Researcher: How can a nanobody grip a site that mixes greasy side chains with charged ones, across both helices and loops? The target is the probable endoribonuclease HigB1 of Mycobacterium tuberculosis.

Target sequence: MPPPDPAAMGTWKFFRASVDGRPVFKKEFDKLPDQARAALIVLMQRYLVGDLAAGSIKPIRGDILELRWHEANNHFRVLFFRWGQHPVALTAFYKNQQKTPKTKIETALDRQKIWKRAFGDTPPI

Starting nanobody: EVQLVESGGGLVQPGGSLRLSCAASGRTSSLNHMAWYRQAPGKGRELVAGIIFGFYTKYADSVKGRFTISRDNAKNTLYLQMNSLRPEDTAVYYCAASPNTAGGSAGLLRPDFKYWGQGTLVTVSS

Predicted complex (target, then binder):
């Protein structure tokens, strides 16, 4: 398997309901504290190069994965799925408990369906 | 194979405004990270503002509330709106871009930018 070049590695995509849709994920992400936002961005960068520590990602349901960061009892999460080589960030939230609320999982599943309807089941070649 | 060209620099009085532009050309489809840096005479180059993954913005403390970074993805153009300019903002401003973060554990605060422009001079003087 030849090593991929940087352009072929994939990059993060961020949920919107259509090509020209509102930046729904960005609005949710921007509500998080500065420290959490910076930390999650670092984890997103490390995800792309395969440099994540154990426990930073957890399978949730179906194809939905959870990117995880916390400080003390404050837990910060991004739910995403793999769209070919591209991770698609679907929702970002804070929780003061470890278990991911069912409503966030359902939101992510719904947004995954909306994304695929708008942009295709797989990215363009 | 990416070229970055800055424009919009010039002489302005304190309290004034300028808008810098950085046009990217070439293989721009994977430029996920773009930023403005500046270098004042006799000083090192410092981050002014950055956009990471096309949406996450970070500002140096010295410019927060006065400068706004933005990006027009259709035109592959990065902007820096500079308001309430001060003499200490005098510097050569450089546009930087990268397809992905290649940096190690340093993260967003010290990204390895692959492409750099030639710079545009901003002078804030009475």

Modeller: It has to cover nonpolar surface without leaving buried polar groups unpaired. Every structure here is predicted, and every verdict on binding is computed from those structures rather than measured. Numbering is sequential, not an antibody scheme. Each round makes its swaps in the binder, starting from and compared with the best design so far.

Researcher: What comes of G to K at position 104 and A to L at position 106, in CDR3?

Modeller: Predicted binding is slightly improved, and both are kept. Neither original residue has a lasting contact. K104 now grazes target D51, suggesting weak charge attraction, while L106 finds no steady partner. Binder H33 also gains a hydrogen bond to target Q45.

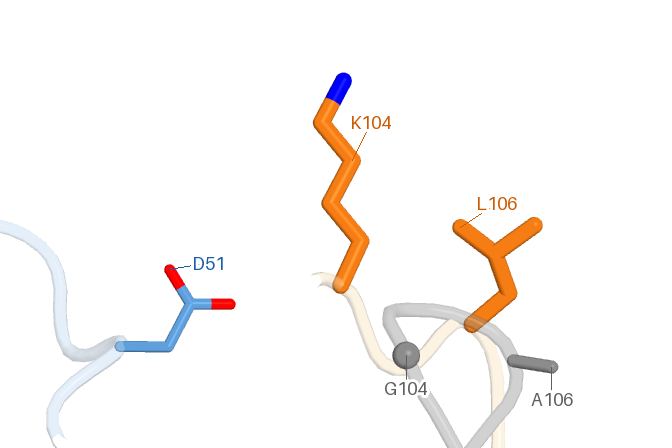
The swaps at 104 and 106 are shown with target D51, with old side chains gray, new ones orange and target residues blue. These views use one predicted model apiece and draw its polar contacts as dashes; the discussion ignores those that don't recur across predictions.

Researcher: And F to I at position 55 in CDR2, with P to Y at position 99 and G to S at position 103 in CDR3?

Modeller: Together they are predicted to stabilize the complex, and all carry forward. The smaller I55 retains target F14, K26, F29 and I41, giving up F25. Y99 lies against target P6 and A7, a plausible seat for a ring, which proline left unused. S103 skims target Q45 and V49.

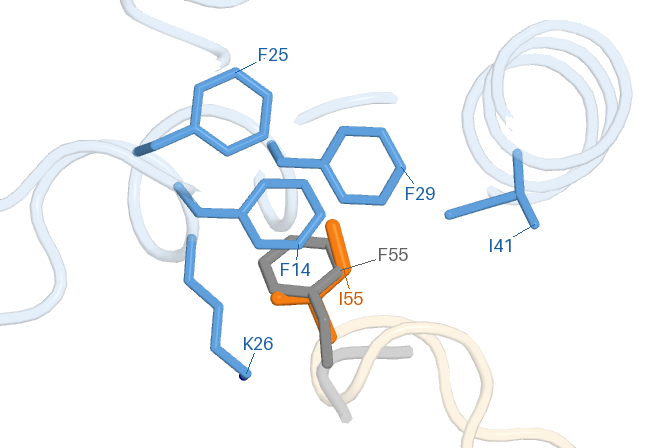
F to I at position 55 is shown among target F14, F25, K26, F29 and I41.

Researcher: What about S to N at position 30 in CDR1, L to D at position 106 and K to Q at position 114?

Modeller: Predicted binding is essentially unchanged, so none is adopted. N30 trades a hydrogen bond to the backbone of target M9 for one to K13, perhaps an even exchange. In CDR3, D106 stays unengaged and Q114 only brushes target P6.

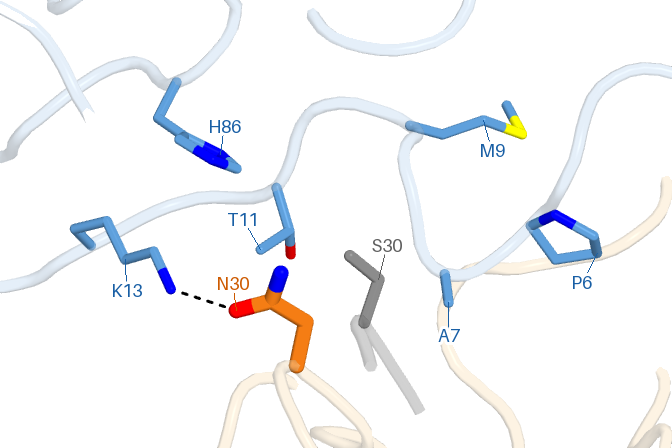
S to N at position 30 appears with target M9, T11 and K13.

Researcher: Take I to F at position 55, S to G at position 103 and S to A at position 105.

Modeller: That design is less likely to bind, by the model, and is dropped. F55 regains target F25, but both serines' light contacts vanish, the binder shifts, and its S30 leaves target M9 and T11. A bulkier ring or a looser CDR3 could be responsible.

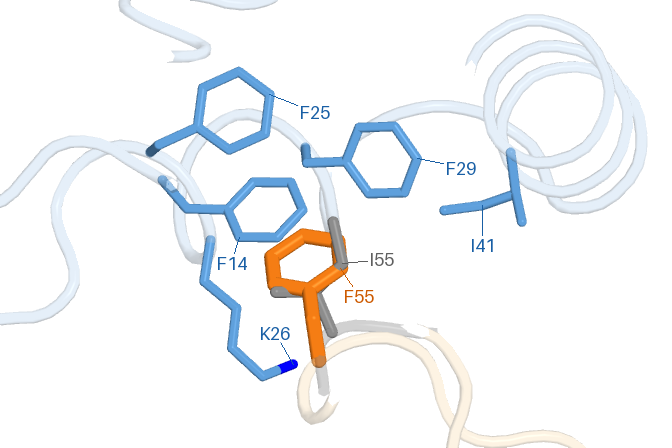
I to F at position 55 is drawn with target F14, F25, F29 and I41.

Researcher: How do Y to K at position 99 and N to Q at position 100 fare?

Modeller: They are predicted to be harmful and are discarded. K99 holds target P6 but loses A7. N100 hydrogen-bonds to target T11 and rests on L48, whereas Q100 just lies against M9, so the loop seems less well anchored.

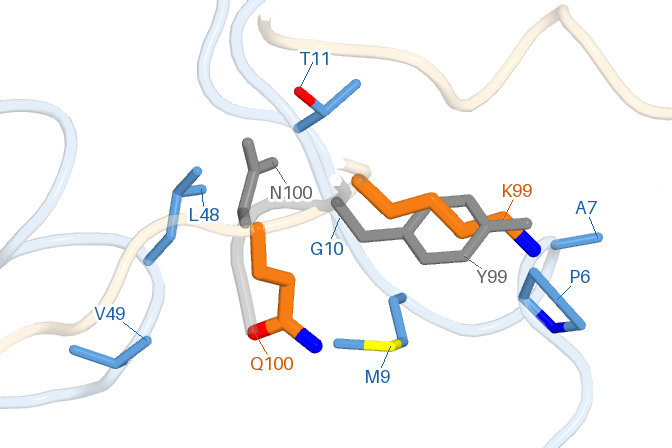
The swaps at 99 and 100 appear with target P6, A7, M9, T11 and L48.

Researcher: And S to N at position 30 with N to R at position 100?

Modeller: This pair is predicted to be helpful, and both stay. The long arginine lies along target M9 and L48 and hydrogen-bonds to the backbones of G10 and L48, replacing the bond to T11. N30 bonds to target K13 and the A7 backbone instead of M9. Since N30 was part of a neutral round earlier, arginine is the likelier contributor, though it isn't isolated.

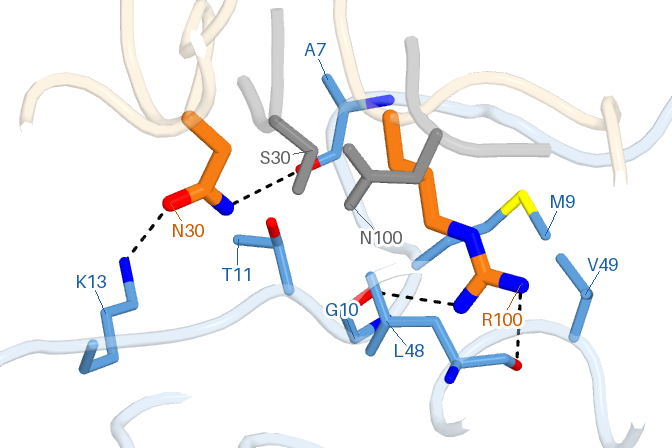
The swaps at 30 and 100 are shown with target A7, M9, G10, K13 and L48.

Researcher: What follows from G to D at position 54 and T to L at position 101?

Modeller: They are predicted to be harmless, without enough benefit to be kept. D54, like glycine, hardly reaches target K26. L101 adds packing against target Q45 and preserves the hydrogen bond to it, which uses the binder's backbone and so presumably needs no threonine.

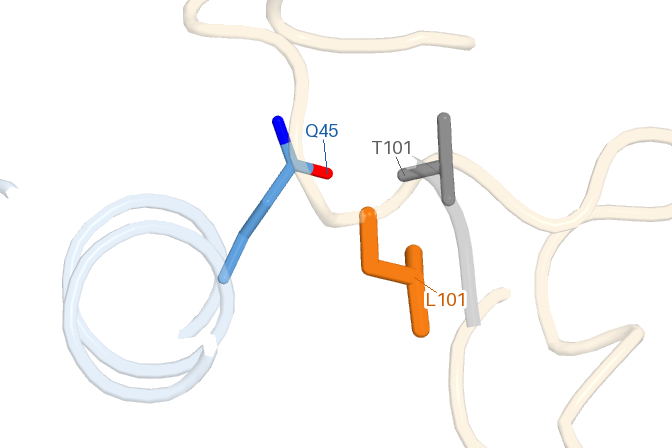
T to L at position 101 is shown beside target Q45.

Researcher: Consider T to S at position 101 and K to S at position 104.

Modeller: Predicted binding is probably reduced, so neither is taken up. The serines hydrogen-bond to target Q45 and D51 respectively, but lysine's packing against target V49 disappears. Its reach and charge may be missed.

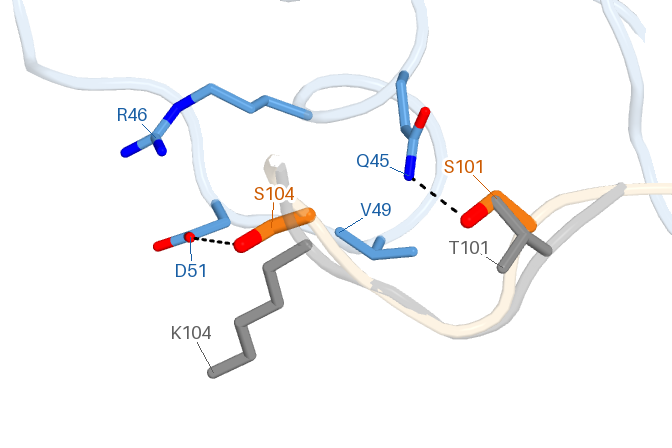
The swaps at 101 and 104 appear with target Q45, R46, V49 and D51.

Researcher: What about F to M at position 53 and Y to E at position 56, in CDR2?

Modeller: They are predicted to destabilize the complex greatly and are rejected. F53 nestles among target W12, F14, I41, M44, Q45 and L48, while Y56 covers target F29, R37, A38 and I41 and hydrogen-bonds to D34. The variant cannot be placed reliably, plausibly because losing both rings dismantles the nonpolar core.

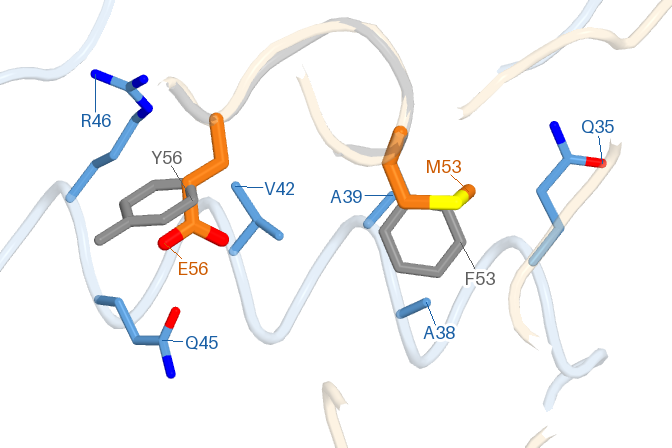
The swaps at 53 and 56 appear with target A38, V42 and Q45, the old binder overlaid on the new pose.

Researcher: And A to K at position 102 with L to G at position 109?

Modeller: The result is more likely to bind, by the model, and becomes the best design so far. K102, much like alanine, merely grazes target V49. G109 gives up target A38, while binder L106 settles onto target A38, I41 and V42. Removing one leucine may make room for the other.

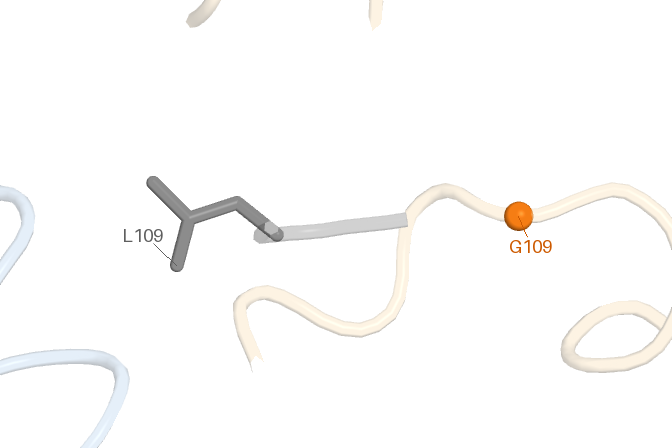
L to G at position 109 is shown with the old binder overlaid on the new pose and no target residue close enough to draw.

Researcher: How about Y to L at position 99 and S to D at position 103?

Modeller: Predicted binding is sharply reduced, and both are dropped. L99 still meets target P6 and A7, and the D103 backbone bonds to target Q45, so local contacts don't explain the fall. Elsewhere, binder N30 loses target A7 and T11.

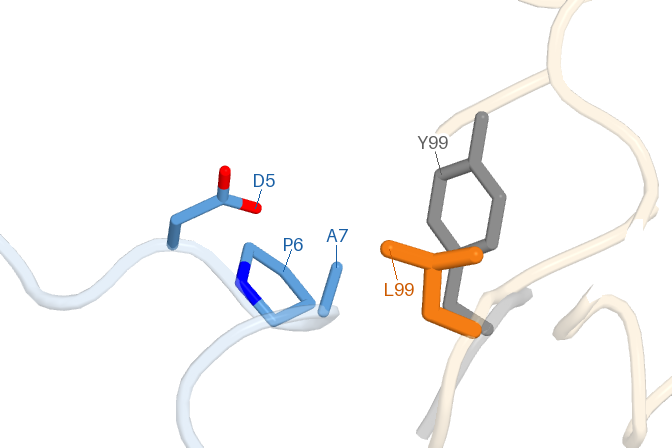
Y to L at position 99 is drawn with target D5, P6 and A7.

Researcher: Take S to F at position 29, I to Q at position 52 and T to D at position 101.

Modeller: These are predicted to be very harmful and are set aside. Beforehand, S29 brushes target A7, I52 rests against target I41, and T101 bonds to target Q45. Afterwards, no trustworthy arrangement emerges. A polar amide beside the greasy core is one possible cause.

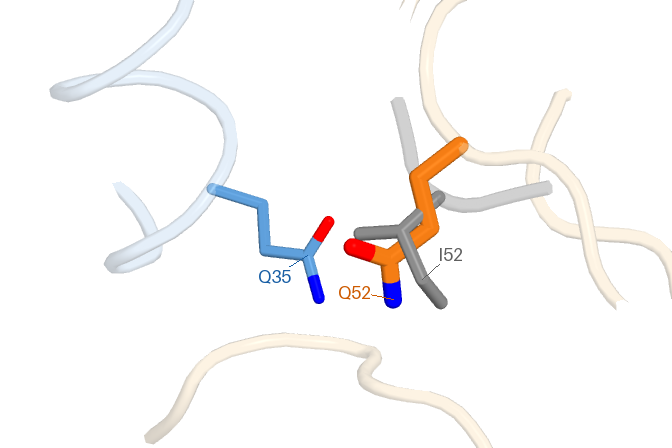
I to Q at position 52 appears with target Q35, the old binder superposed on the new pose.

Researcher: What do Y to W at position 99 and R to Y at position 100 do?

Modeller: They leave predicted binding about the same, so the best design so far stands. W99 keeps target P6 but not A7. Y100 exchanges arginine's backbone partners for target P4 and contacts P6, M9 and V49, which may compensate.

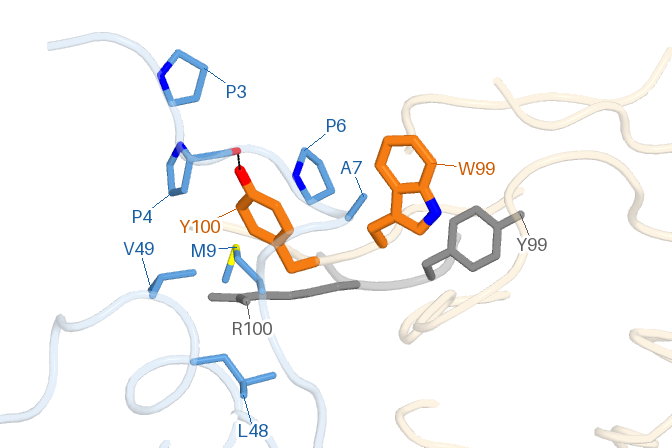
The swaps at 99 and 100 are shown with target P4, P6, M9 and V49.

Researcher: And S to A at position 103 with K to S at position 104?

Modeller: The pair is predicted to destabilize the complex and isn't retained. By now K104 forms a salt bridge with target D51 and both packs against and bonds to R46. S104 holds none of this, and A103's new packing against target R46 apparently cannot make up for it.

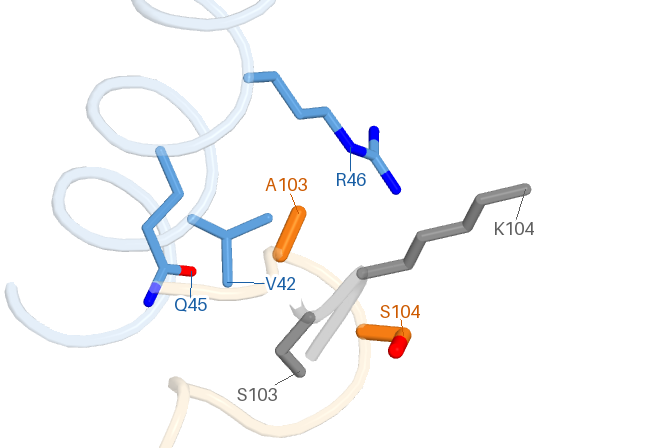
The swaps at 103 and 104 appear with target V42, Q45 and R46, the old binder overlaid on the new pose.

Researcher: Consider I to D at position 52 and Y to H at position 56.

Modeller: By the model, that variant is far less likely to bind, and it is discarded. Its placement is too uncertain to read contacts from. Both original residues lean on target I41, where a carboxylate and a smaller, more polar ring would presumably fit poorly.

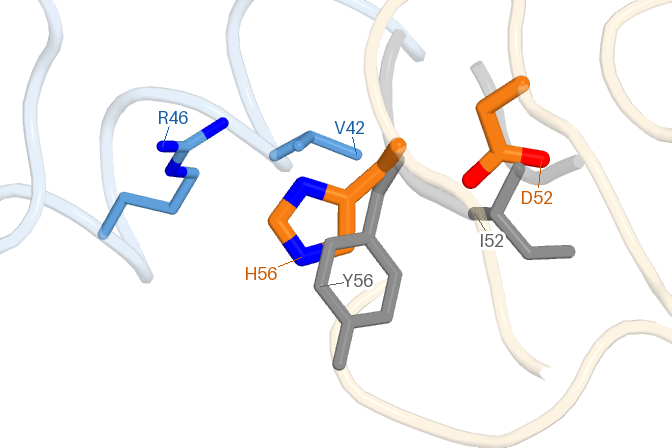
The swaps at 52 and 56 appear with target V42 and R46, the old binder superposed on the new pose.

Researcher: What about I to F at position 55 with K to S at position 104?

Modeller: Predicted binding is greatly reduced, so neither stays. F55 again adds target F25, but S104 loses the salt bridge to target D51, and binder Y56 leaves target F29. Both rounds restoring phenylalanine fare worse, although neither tests it alone.

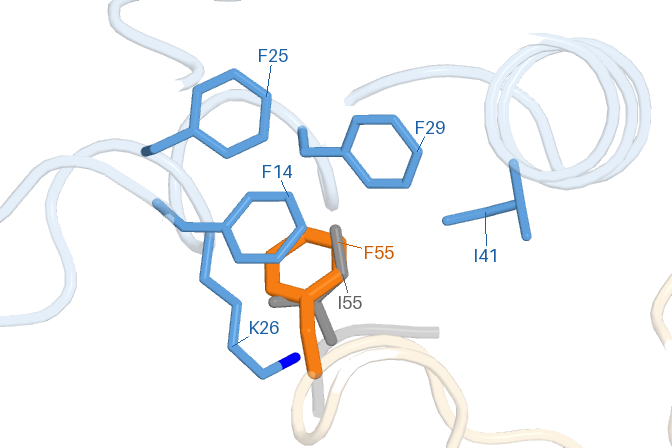
I to F at position 55 is shown amid target F14, F25, K26, F29 and I41.

Researcher: And N to I at position 30 with S to E at position 103?

Modeller: They are predicted to be harmful and are left out. Where serine only skims, E103 forms a salt bridge with target R46, but it also approaches the like-charged D51. I30 touches target P6 and forfeits the hydrogen bonds to A7 and K13. Either cost might outweigh the bridge.

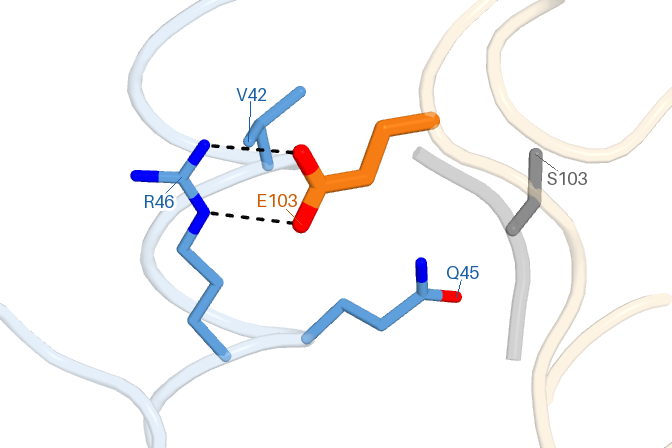
S to E at position 103 is drawn with target V42, Q45 and R46.

Researcher: How do R to H at position 27, F to T at position 53 and K to W at position 104 fare?

Modeller: They are predicted to destabilize the complex severely and are rejected. No dependable binding mode remains. The swaps remove the charges that pair with target D5 and D51, along with the central ring, and those losses can't be separated.

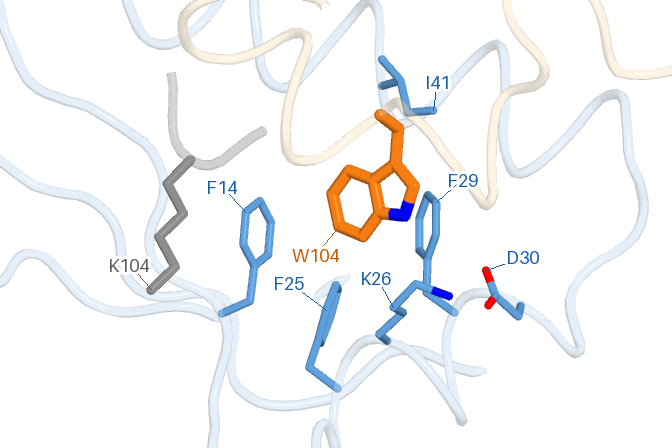
K to W at position 104 appears with target F14, F29 and I41, the old binder overlaid on the new pose.

Researcher: Which design comes out best overall?

Modeller: The one completed by K102 and G109, whose predicted binding is far better than the starting design's, with a confidently modelled interface.

Final nanobody: EVQLVESGGGLVQPGGSLRLSCAASGRTSNLNHMAWYRQAPGKGRELVAGIIFGIYTKYADSVKGRFTISRDNAKNTLYLQMNSLRPEDTAVYYCAASYRTKSKSLGLGRPDFKYWGQGTLVTVSS

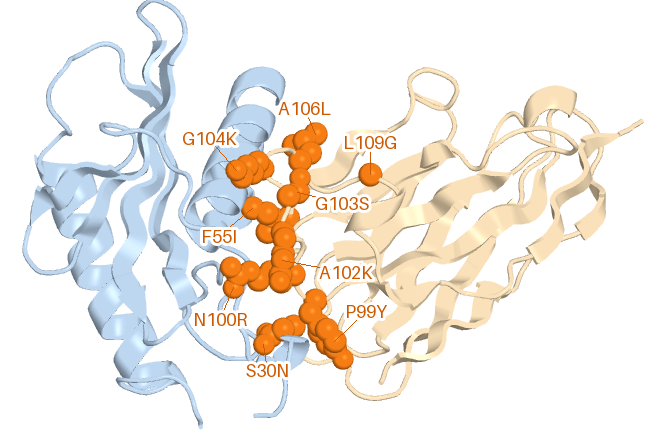
The whole final complex shows the target in pale blue, the binder in pale orange and side chains changed from the start as orange spheres.

Researcher: So what does this target want from a binder?

Modeller: The predictions favor a nonpolar CDR2 around target I41, with aromatic F53 and Y56 and branched I52 and I55, joined by L106 from CDR3 with a small residue at 109. Around that core, they favor binder N30 and T101 for hydrogen bonds, a ring at 99 against target P6, and a large side chain at 100 that can bond to the target's backbone. Positive R27 and K104 pair with target D5 and D51.

They disfavor smaller or more polar replacements at binder positions 52, 53 and 56, serine at 104, acids at 103 and phenylalanine at 55. Because the swaps come in groups, each of these preferences remains an inference.